# Mutating a nanobody against Verticillium glutaredoxin

The target is glutaredoxin from Verticillium.

Target sequence: MSQAKETVQKYIDDNAVVVFSKTYCPHCKATKQTLNDLGADFLTVELDIRDDGAALQDALEEISGQRSVPNNYISKKHIGGNSDLQTLSKNGQLKKLVQAANAIKA

Starting nanobody, numbered sequentially along the chain: QVQLVESGGGMVQPGGSLRLSCAASGFTSFILSMSWVRRAPGKGPEWVSTINSIFGTTNYADSVKGRFTISRDNAKNTLYLQMNSLKPEDTALYYCAALIIRRKLPHWGQGTQVTVSS

The two are predicted to dock like this:
């Protein structure tokens, strides 16, 4: 496994909720806002401000099948992008999933 | 690689019971729901039952309500179908299916044969 794949997998394994993101991305902002509104505790990995960002994005595509950002993981499972997250949010599933991951801020 | 492997099929007399299992492995994407679908000889596929992964809500085809119970063991990543009061018309190849987030088509197992005959 490449160093980049190991790094991505470690972020996924070590965090209940992780958003792979770029600072300038409007869909990434929308994802973060939705998670913030739920009171979710999540890690953000900003790919555009890291020297290894391109390698991490390549690794994310290989691991998840998704190149685009935001790229969301909850409880080590690939959720998808902003549209996938919003769909889960509208029907109450996202809140329940984040609660089950023990990722609601106290 | 993603796999769904069914087991627990076999021959049983009418009125008998069987428990089918479907072991899921290699799934890194979130599974929205899991289902049992059966195909009787000479017939097309027939939906049997579905369980929602988050809410645990279950749904059944009218032909099996009260006789079949779908369940999931999250720790073992395994789907079950408890089949009671089996009838000859339940004879079919039973498939496990997983609806994965972001995918339009389900991922299918290979099936396990259930034969109900006197």
């Amino acid at each position: 496994m490449s160093q980049a794949k190991e790094t991505v997998q470690k972020y996924i394994d070590d965090n209940a909720v992780v958003v792979f993101s770029k600072t300038y991305c409007p869909h990434c902002k929308a994802t973060k806002q939705t998670l913030n509104d739920l009171g979710a505790d999540f890690l953000t990995v900003e790919l555009d401000i890291r020297d290894d960002g391109a390698a991490l994005q390549d690794a994310l595509e290989e691991i998840s099948g998704q190149r685009s950002v935001p790229n969301n993981y909850i409880s080590k499972k690939h959720i998808g992008g902003n549209s996938d997250l919003q769909t889960l949010s509208k029907n109450g599933q996202l809140k329940k999933l984040v609660q089950a991951a023990n990722a609601i801020k106290a | 690689q993603v796999q769904l492997v069914e087991s627990g099929g076999g021959m049983v007399q009418p009125g008998g019971s069987l428990r089918l299992s479907c072991a899921a492995s290699g799934f890194t994407s979130f599974i929205l729901s899991m289902s049992w679908v059966r195909r009787a000889p000479g017939k097309g596929p027939e939906w049997v039952s579905t369980i929602n992964s988050i809410f645990g809500t279950t749904n059944y085809a009218d032909s099996v309500k009260g006789r079949f119970t779908i369940s999931r063991d999250n720790a073992k990543n395994t789907l079950y179908l408890q089949m009671n009061s089996l009838k000859p018309e339940d004879t079919a190849l039973y498939y496990c299916a997983a609806l994965i987030i972001r995918r339009k088509l389900p991922h299918w197992g290979q099936g396990t044969q259930v034969t109900v005959s006197s």

All structures and binding outcomes here are computed, so experiments might show something different.

## The binder loops facing target Asp84, Ile79 and Gln93

Candidate 1 mutates phenylalanine 55 to threonine in CDR2 and arginine 102 to serine in CDR3. In the starting design, the first incumbent, Phe55 lies against target Gly92, Gln93 and Lys96, while Arg102 touches target Gln66 and forms a salt bridge with Asp84. Is this variant worth synthesizing for tighter binding?

Prediction: No, it is expected to bind worse, and the incumbent stays. No reliable pose emerges. Serine cannot supply the salt bridge and threonine covers less surface than phenylalanine, so either could be responsible.

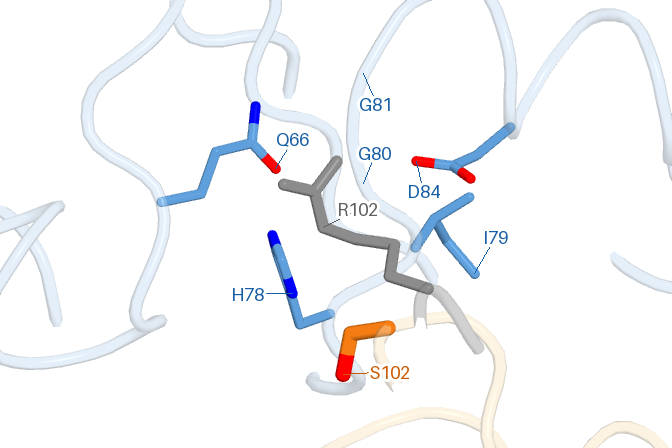
Arginine 102 to serine, with the old side chain gray, the new one orange, and target residues including Gln66 and Asp84 blue. These views use one predicted model apiece and draw its polar contacts as dashes; some don't hold up in repeat predictions, and the text doesn't count them.

Candidate 2 mutates phenylalanine 30 to isoleucine in CDR1 and phenylalanine 55 to isoleucine. Phe30 rests on target Lys77, Ile79 and Leu97 and shares a backbone hydrogen bond with His78; Phe55 covers target Gly92, Gln93 and Lys96. Is it correct to say that this variant outperforms the incumbent?

Prediction: Yes, by a wide computed margin, and it becomes the incumbent. Ile30 keeps the old contacts, Ile55 touches only target Gln93, and binder Ile101 now reaches target Leu88. Shedding one or both rings may let the loops settle more closely, though neither mutation can be credited alone.

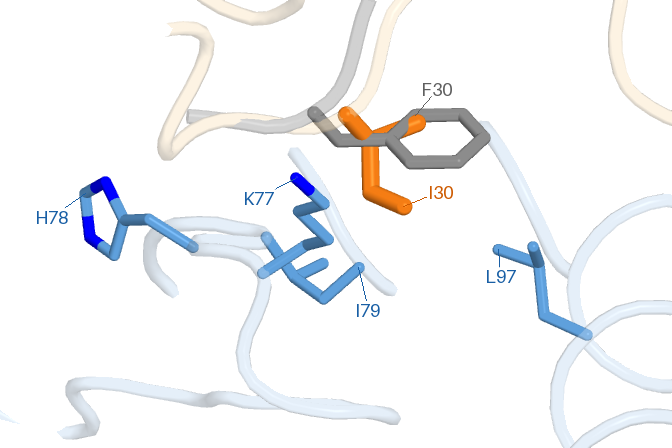
Phenylalanine 30 to isoleucine beside target Lys77, His78, Ile79 and Leu97.

Candidate 3 mutates asparagine 52 to phenylalanine and isoleucine 54 to valine, both in CDR2. Asn52 hydrogen-bonds to target Gln93, and Ile54 sits against the target's helical Gln93, Lys96 and Leu97. What is the likely effect?

Prediction: A large expected loss in binding. The binder cannot be placed with confidence. Phenylalanine has no side-chain hydrogen bond to offer and valine has less reach, which may loosen the hold on the helix.

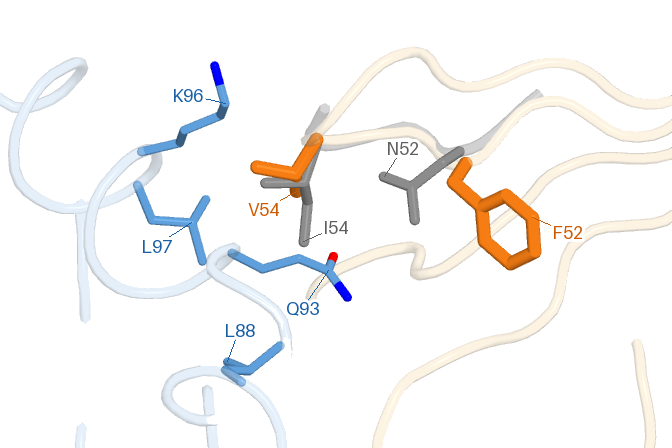
Asparagine 52 to phenylalanine and isoleucine 54 to valine near target Gln93, Lys96 and Leu97.

Candidate 4 mutates isoleucine 101 to leucine and arginine 102 to glycine, both in CDR3. Ile101 contacts target Ile79, Asp84 and Leu88, while Arg102 pairs with that same aspartate. Quick check: gain, loss or wash?

Prediction: Loss, and a large one, with no dependable structure to inspect. Glycine removes the positive charge and makes the loop more flexible, a plausible cause, but leucine may contribute.

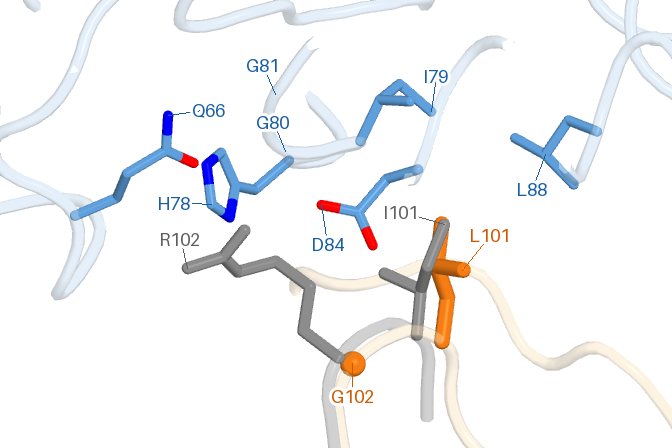
Isoleucine 101 to leucine and arginine 102 to glycine near target Ile79, Asp84 and Leu88.

Candidate 5 mutates isoleucine 30 to valine and isoleucine 100 to valine. Ile30 touches target Lys77, Ile79 and Leu97, whereas Ile100 in CDR3 has no lasting target contact. Is it worth making for tighter binding?

Prediction: Probably not; modelled binding looks unchanged, so the incumbent stays. Val30 keeps the backbone bond to target His78 and the contact with Ile79, but loses Lys77 and Leu97. Val100 remains unengaged. The retained contacts may matter more than the lost ones.

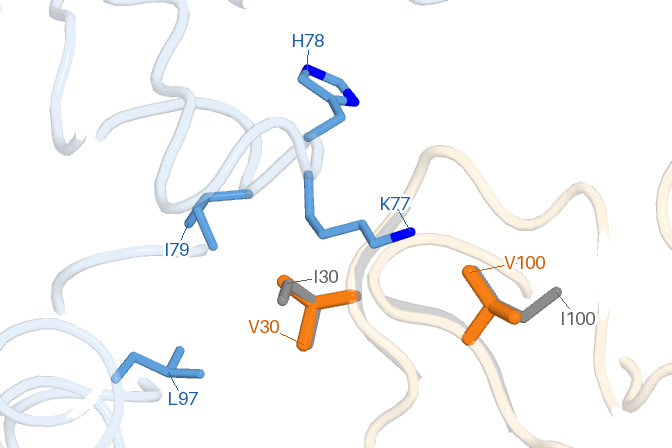
Isoleucine 30 to valine and isoleucine 100 to valine, with target His78, Ile79 and Leu97.

## The Asp84 salt bridge and the packing beside it

Candidate 6 mutates threonine 28 to valine in CDR1 and arginine 102 to threonine. Thr28 bonds backbone to backbone with target His78, and Arg102 reaches target Gln66 and Asp84. Is it fair to say this beats the incumbent?

Prediction: No, it is predicted to underperform. Val28 preserves the backbone bond, but Thr102 only grazes target His78, Ile79, Gly80 and Asp84. The missing salt bridge is the likelier cause.

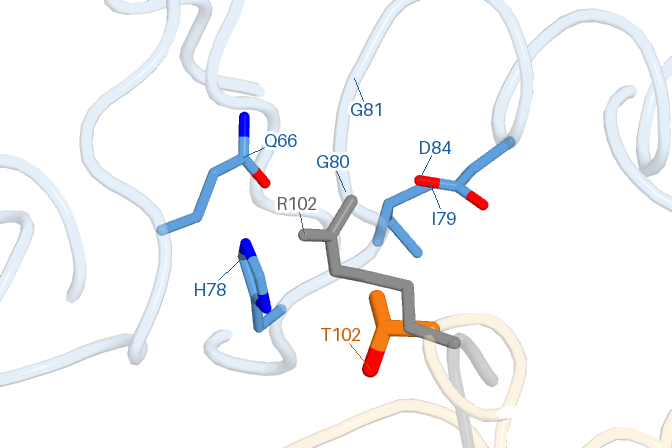
Arginine 102 to threonine near target Gln66, His78 and Asp84.

Candidate 7 mutates isoleucine 54 to valine and arginine 102 to threonine. Ile54 leans on target Gln93, Lys96 and Leu97, while Arg102 balances the charge of target Asp84. What effect should we expect?

Prediction: A large loss in computed binding, with no trustworthy pose. The drop exceeds that of candidate 6, which shares Thr102, hinting that shortening residue 54 adds a cost, although the two also differ at position 28.

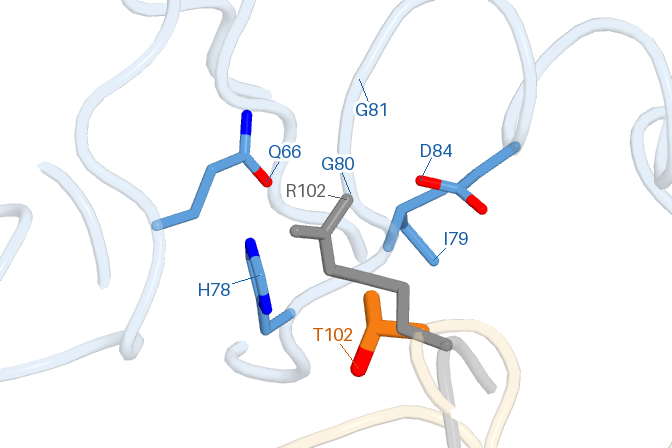
Arginine 102 to threonine, with target Gln66, Gly80 and Asp84.

Candidate 8 mutates isoleucine 101 to leucine and arginine 102 to asparagine. The original pair spans target Gln66, Ile79, Asp84 and Leu88. Gain, loss or wash?

Prediction: A heavy loss. The new contacts are uncertain. Asparagine can form hydrogen bonds, but it is neutral and probably too short to replace arginine; leucine's share is unknown.

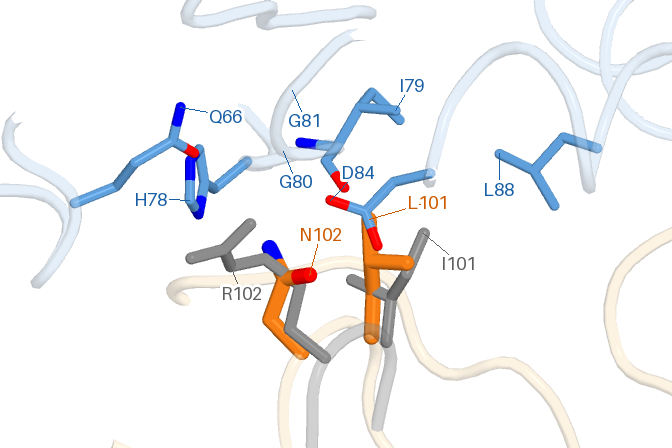
Isoleucine 101 to leucine and arginine 102 to asparagine, laid onto the incumbent's pose near target Ile79 and Asp84.

Candidate 9 mutates phenylalanine 27 to glutamine in CDR1 and isoleucine 54 to histidine. The backbone of Phe27 hydrogen-bonds to target Lys77, and Ile54 meets target Gln93, Lys96 and Leu97. Would synthesis be worthwhile for tighter binding?

Prediction: No, it is expected to bind far worse, and its placement is unresolved. A polar ring may suit target Leu97 poorly, while losing Phe27 could alter the shape of CDR1.

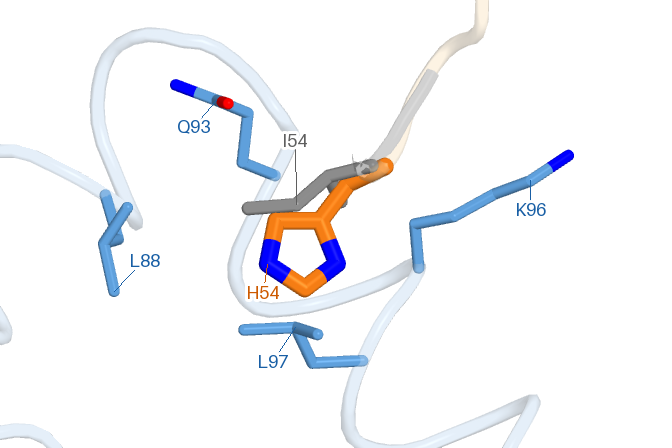
Isoleucine 54 to histidine, laid onto the incumbent's pose near target Gln93, Lys96 and Leu97.

Candidate 10 mutates isoleucine 101 to leucine and arginine 102 to histidine. Ile101 nestles against target Ile79, Asp84 and Leu88, next to the Arg102 salt bridge. Can we say it outperforms the incumbent?

Prediction: No, it is predicted to fall far short, and it yields no convincing complex. Histidine is shorter than arginine and mostly uncharged at neutral pH, so it probably partners target Asp84 poorly. Leucine again confounds the comparison.

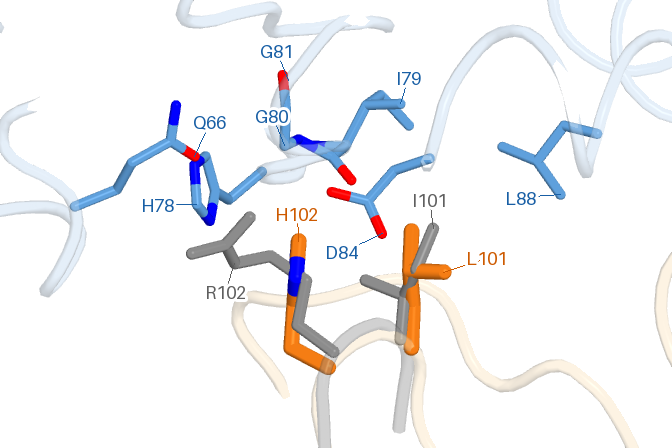
Isoleucine 101 to leucine and arginine 102 to histidine near target Ile79, Asp84 and Leu88.

Candidate 11 mutates isoleucine 54 to methionine and isoleucine 101 to leucine. Ile54 touches target Gln93, Lys96 and Leu97; Ile101 touches target Ile79, Asp84 and Leu88. What is the likely result?

Prediction: A steep fall in modelled binding, even with Arg102 intact. No reliable contacts are available to explain it. Both replacements are hydrophobic, which suggests that isoleucine's particular shape matters in at least one position.

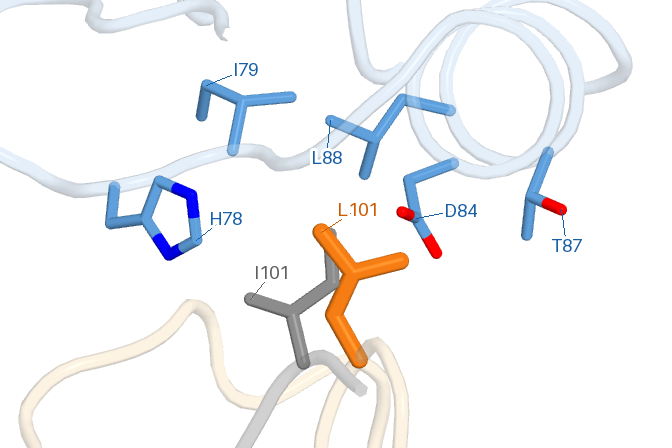
Isoleucine 101 to leucine near target Ile79, Asp84, Thr87 and Leu88.

## The target's His78 strand and Gln93 helix

Candidate 12 mutates threonine 28 to phenylalanine and serine 29 to tyrosine in CDR1. Thr28 pairs with the backbone of target His78, and Ser29 just brushes target Lys77 and His78. Is this a gain, a loss or a wash?

Prediction: A large loss. Phe28 keeps its backbone bond, while Tyr29 rests on target His78 and hydrogen-bonds to the backbone of target Ser64. Binder Arg102 gains contact with target His78 and Gly80. However, binder Ile30 loses its backbone bond to His78, and binder Ile101 leaves target Asp84. The added bulk may disturb strand pairing at a cost the new contacts cannot repay.

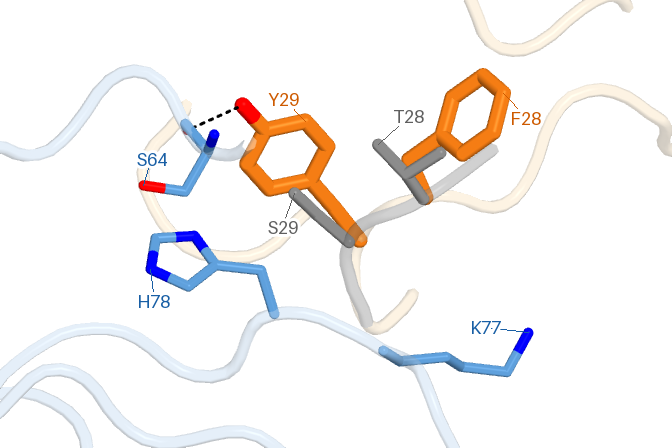
Threonine 28 to phenylalanine and serine 29 to tyrosine near target Ser64, Lys77 and His78.

Candidate 13 mutates isoleucine 54 to valine and isoleucine 55 to leucine. Both isoleucines touch target Gln93, and Ile54 also reaches target Lys96 and Leu97. Is it worth synthesizing for a tighter binder?

Prediction: No, weaker binding is predicted. Val54 retains target Gln93 and Leu97 but loses Lys96, which Leu55 now touches along with Gln93. That exchange does not clearly explain the drop, though valine may fill its space less well.

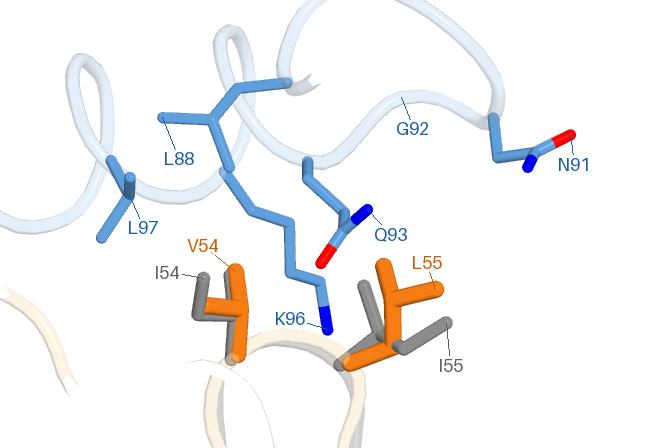
Isoleucine 54 to valine and isoleucine 55 to leucine near target Gln93, Lys96 and Leu97.

Candidate 14 mutates isoleucine 30 to leucine and isoleucine 55 to glutamine. Ile30 lies on target Lys77, Ile79 and Leu97, and Ile55 on target Gln93. Is it correct that this variant outperforms the incumbent?

Prediction: Yes, it is predicted to bind better and becomes the incumbent. Leu30 trades target Lys77 for Leu88 while keeping Ile79, Leu97 and the backbone bond to His78. Gln55 stays on target Gln93 and adds a hydrogen bond to the backbone of Asn91. Binder Ile54 and Ile101 lose target Lys96 and Asp84, respectively. Better hydrophobic packing, the new bond, or both may outweigh those losses.

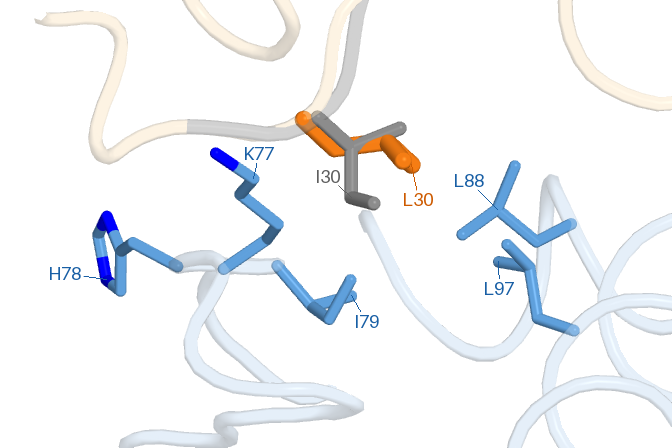
Isoleucine 30 to leucine near target Ile79, Leu88 and Leu97.

## Polar contacts with target Gln93, Asp84 and Lys77

Candidate 15 mutates asparagine 52 to tyrosine and arginine 102 to glycine. Asn52 hydrogen-bonds to target Gln93, and Arg102 engages target Gln66 and Asp84. What is the probable effect?

Prediction: A large expected loss in binding. Tyr52 makes no stable contact, and Gly102 scarcely meets target Asp84. Binder Leu30 also loses target Leu88, and binder Gln55 its bond to target Asn91. Removing two polar anchors appears to loosen the wider interface.

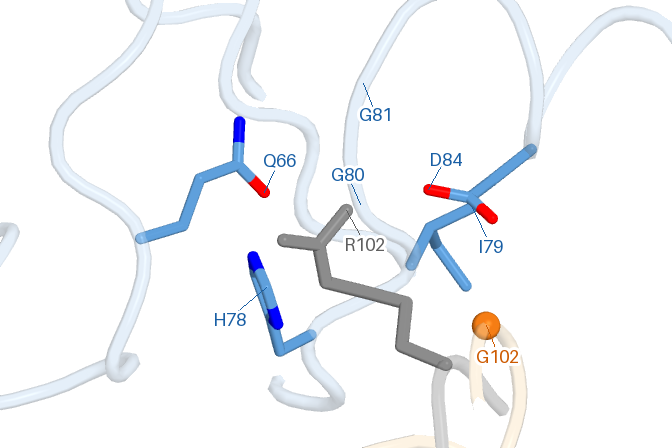
Arginine 102 to glycine near target Gln66 and Asp84.

Candidate 16 mutates threonine 28 to aspartate and asparagine 52 to histidine. Thr28 shares a backbone bond with target His78, while Asn52 bonds to target Gln93. Quick check: gain, loss or wash?

Prediction: Loss. Asp28 holds the backbone bond and binder Ile54 regains target Lys96, but His52 finds no steady partner. The lost bond to Gln93 is a likely cause, though the new charge at position 28 could also matter.

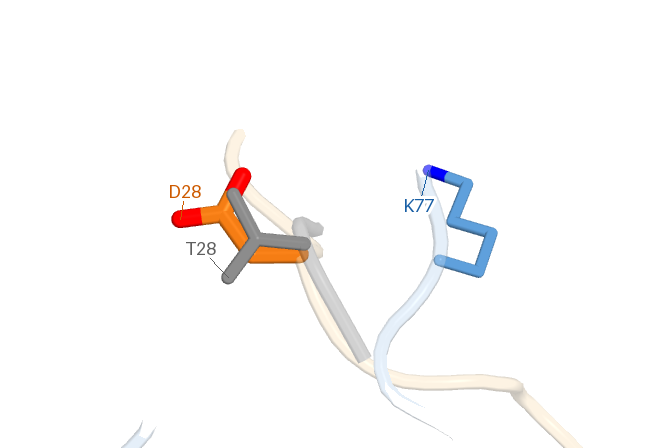
Threonine 28 to aspartate beside target Lys77.

Candidate 17 mutates phenylalanine 27 to tyrosine and arginine 102 to tyrosine. Phe27 bonds through its backbone to target Lys77, and Arg102 forms the salt bridge with target Asp84. Does it merit synthesis for tighter binding?

Prediction: No, its computed binding is far worse, and no pose is credible. Tyrosine offers length without positive charge, so the salt bridge is the main suspect, although the hydroxyl added at position 27 may contribute.

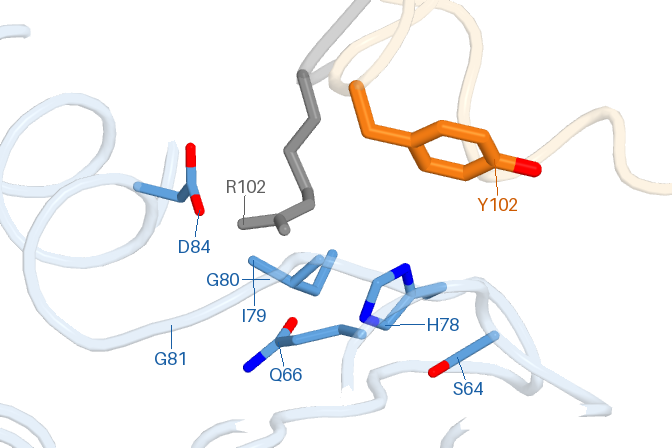
Arginine 102 to tyrosine, laid onto the incumbent's pose near target Ser64, Gln66 and Asp84.

## The whole interface

Candidate 14 is the best overall, with a confidently modelled interface and far better predicted binding than the start. Its net mutations are phenylalanine 30 to leucine and phenylalanine 55 to glutamine.

Final sequence: QVQLVESGGGMVQPGGSLRLSCAASGFTSLILSMSWVRRAPGKGPEWVSTINSIQGTTNYADSVKGRFTISRDNAKNTLYLQMNSLKPEDTALYYCAALIIRRKLPHWGQGTQVTVSS

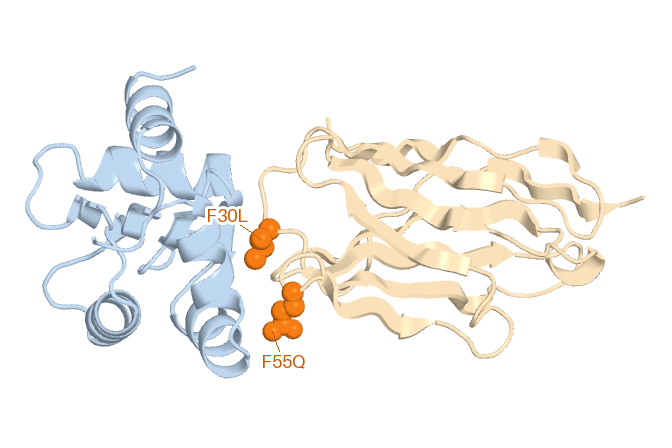
The final complex, with the target pale blue, the binder pale orange, and the mutated Leu30 and Gln55 as orange spheres.

The predictions favor a binder whose CDR1 backbone, at positions 27, 28 and 30, bonds to the target strand at Lys77 and His78. They favor aliphatic side chains on the hydrophobic patch of target Ile79, Leu88 and Leu97, best represented here by leucine at 30 and isoleucines at 54 and 101. Around that patch, they favor binder Arg102 for target Asp84, Asn52 for target Gln93, and Gln55 for the backbone of target Asn91.

They argue against removing the positive charge at 102, placing rings at 52, crowding 28 and 29 with aromatics, or treating similar hydrophobic residues as interchangeable at 54 and 101. Because every candidate pairs two mutations, each preference for a single position remains an inference.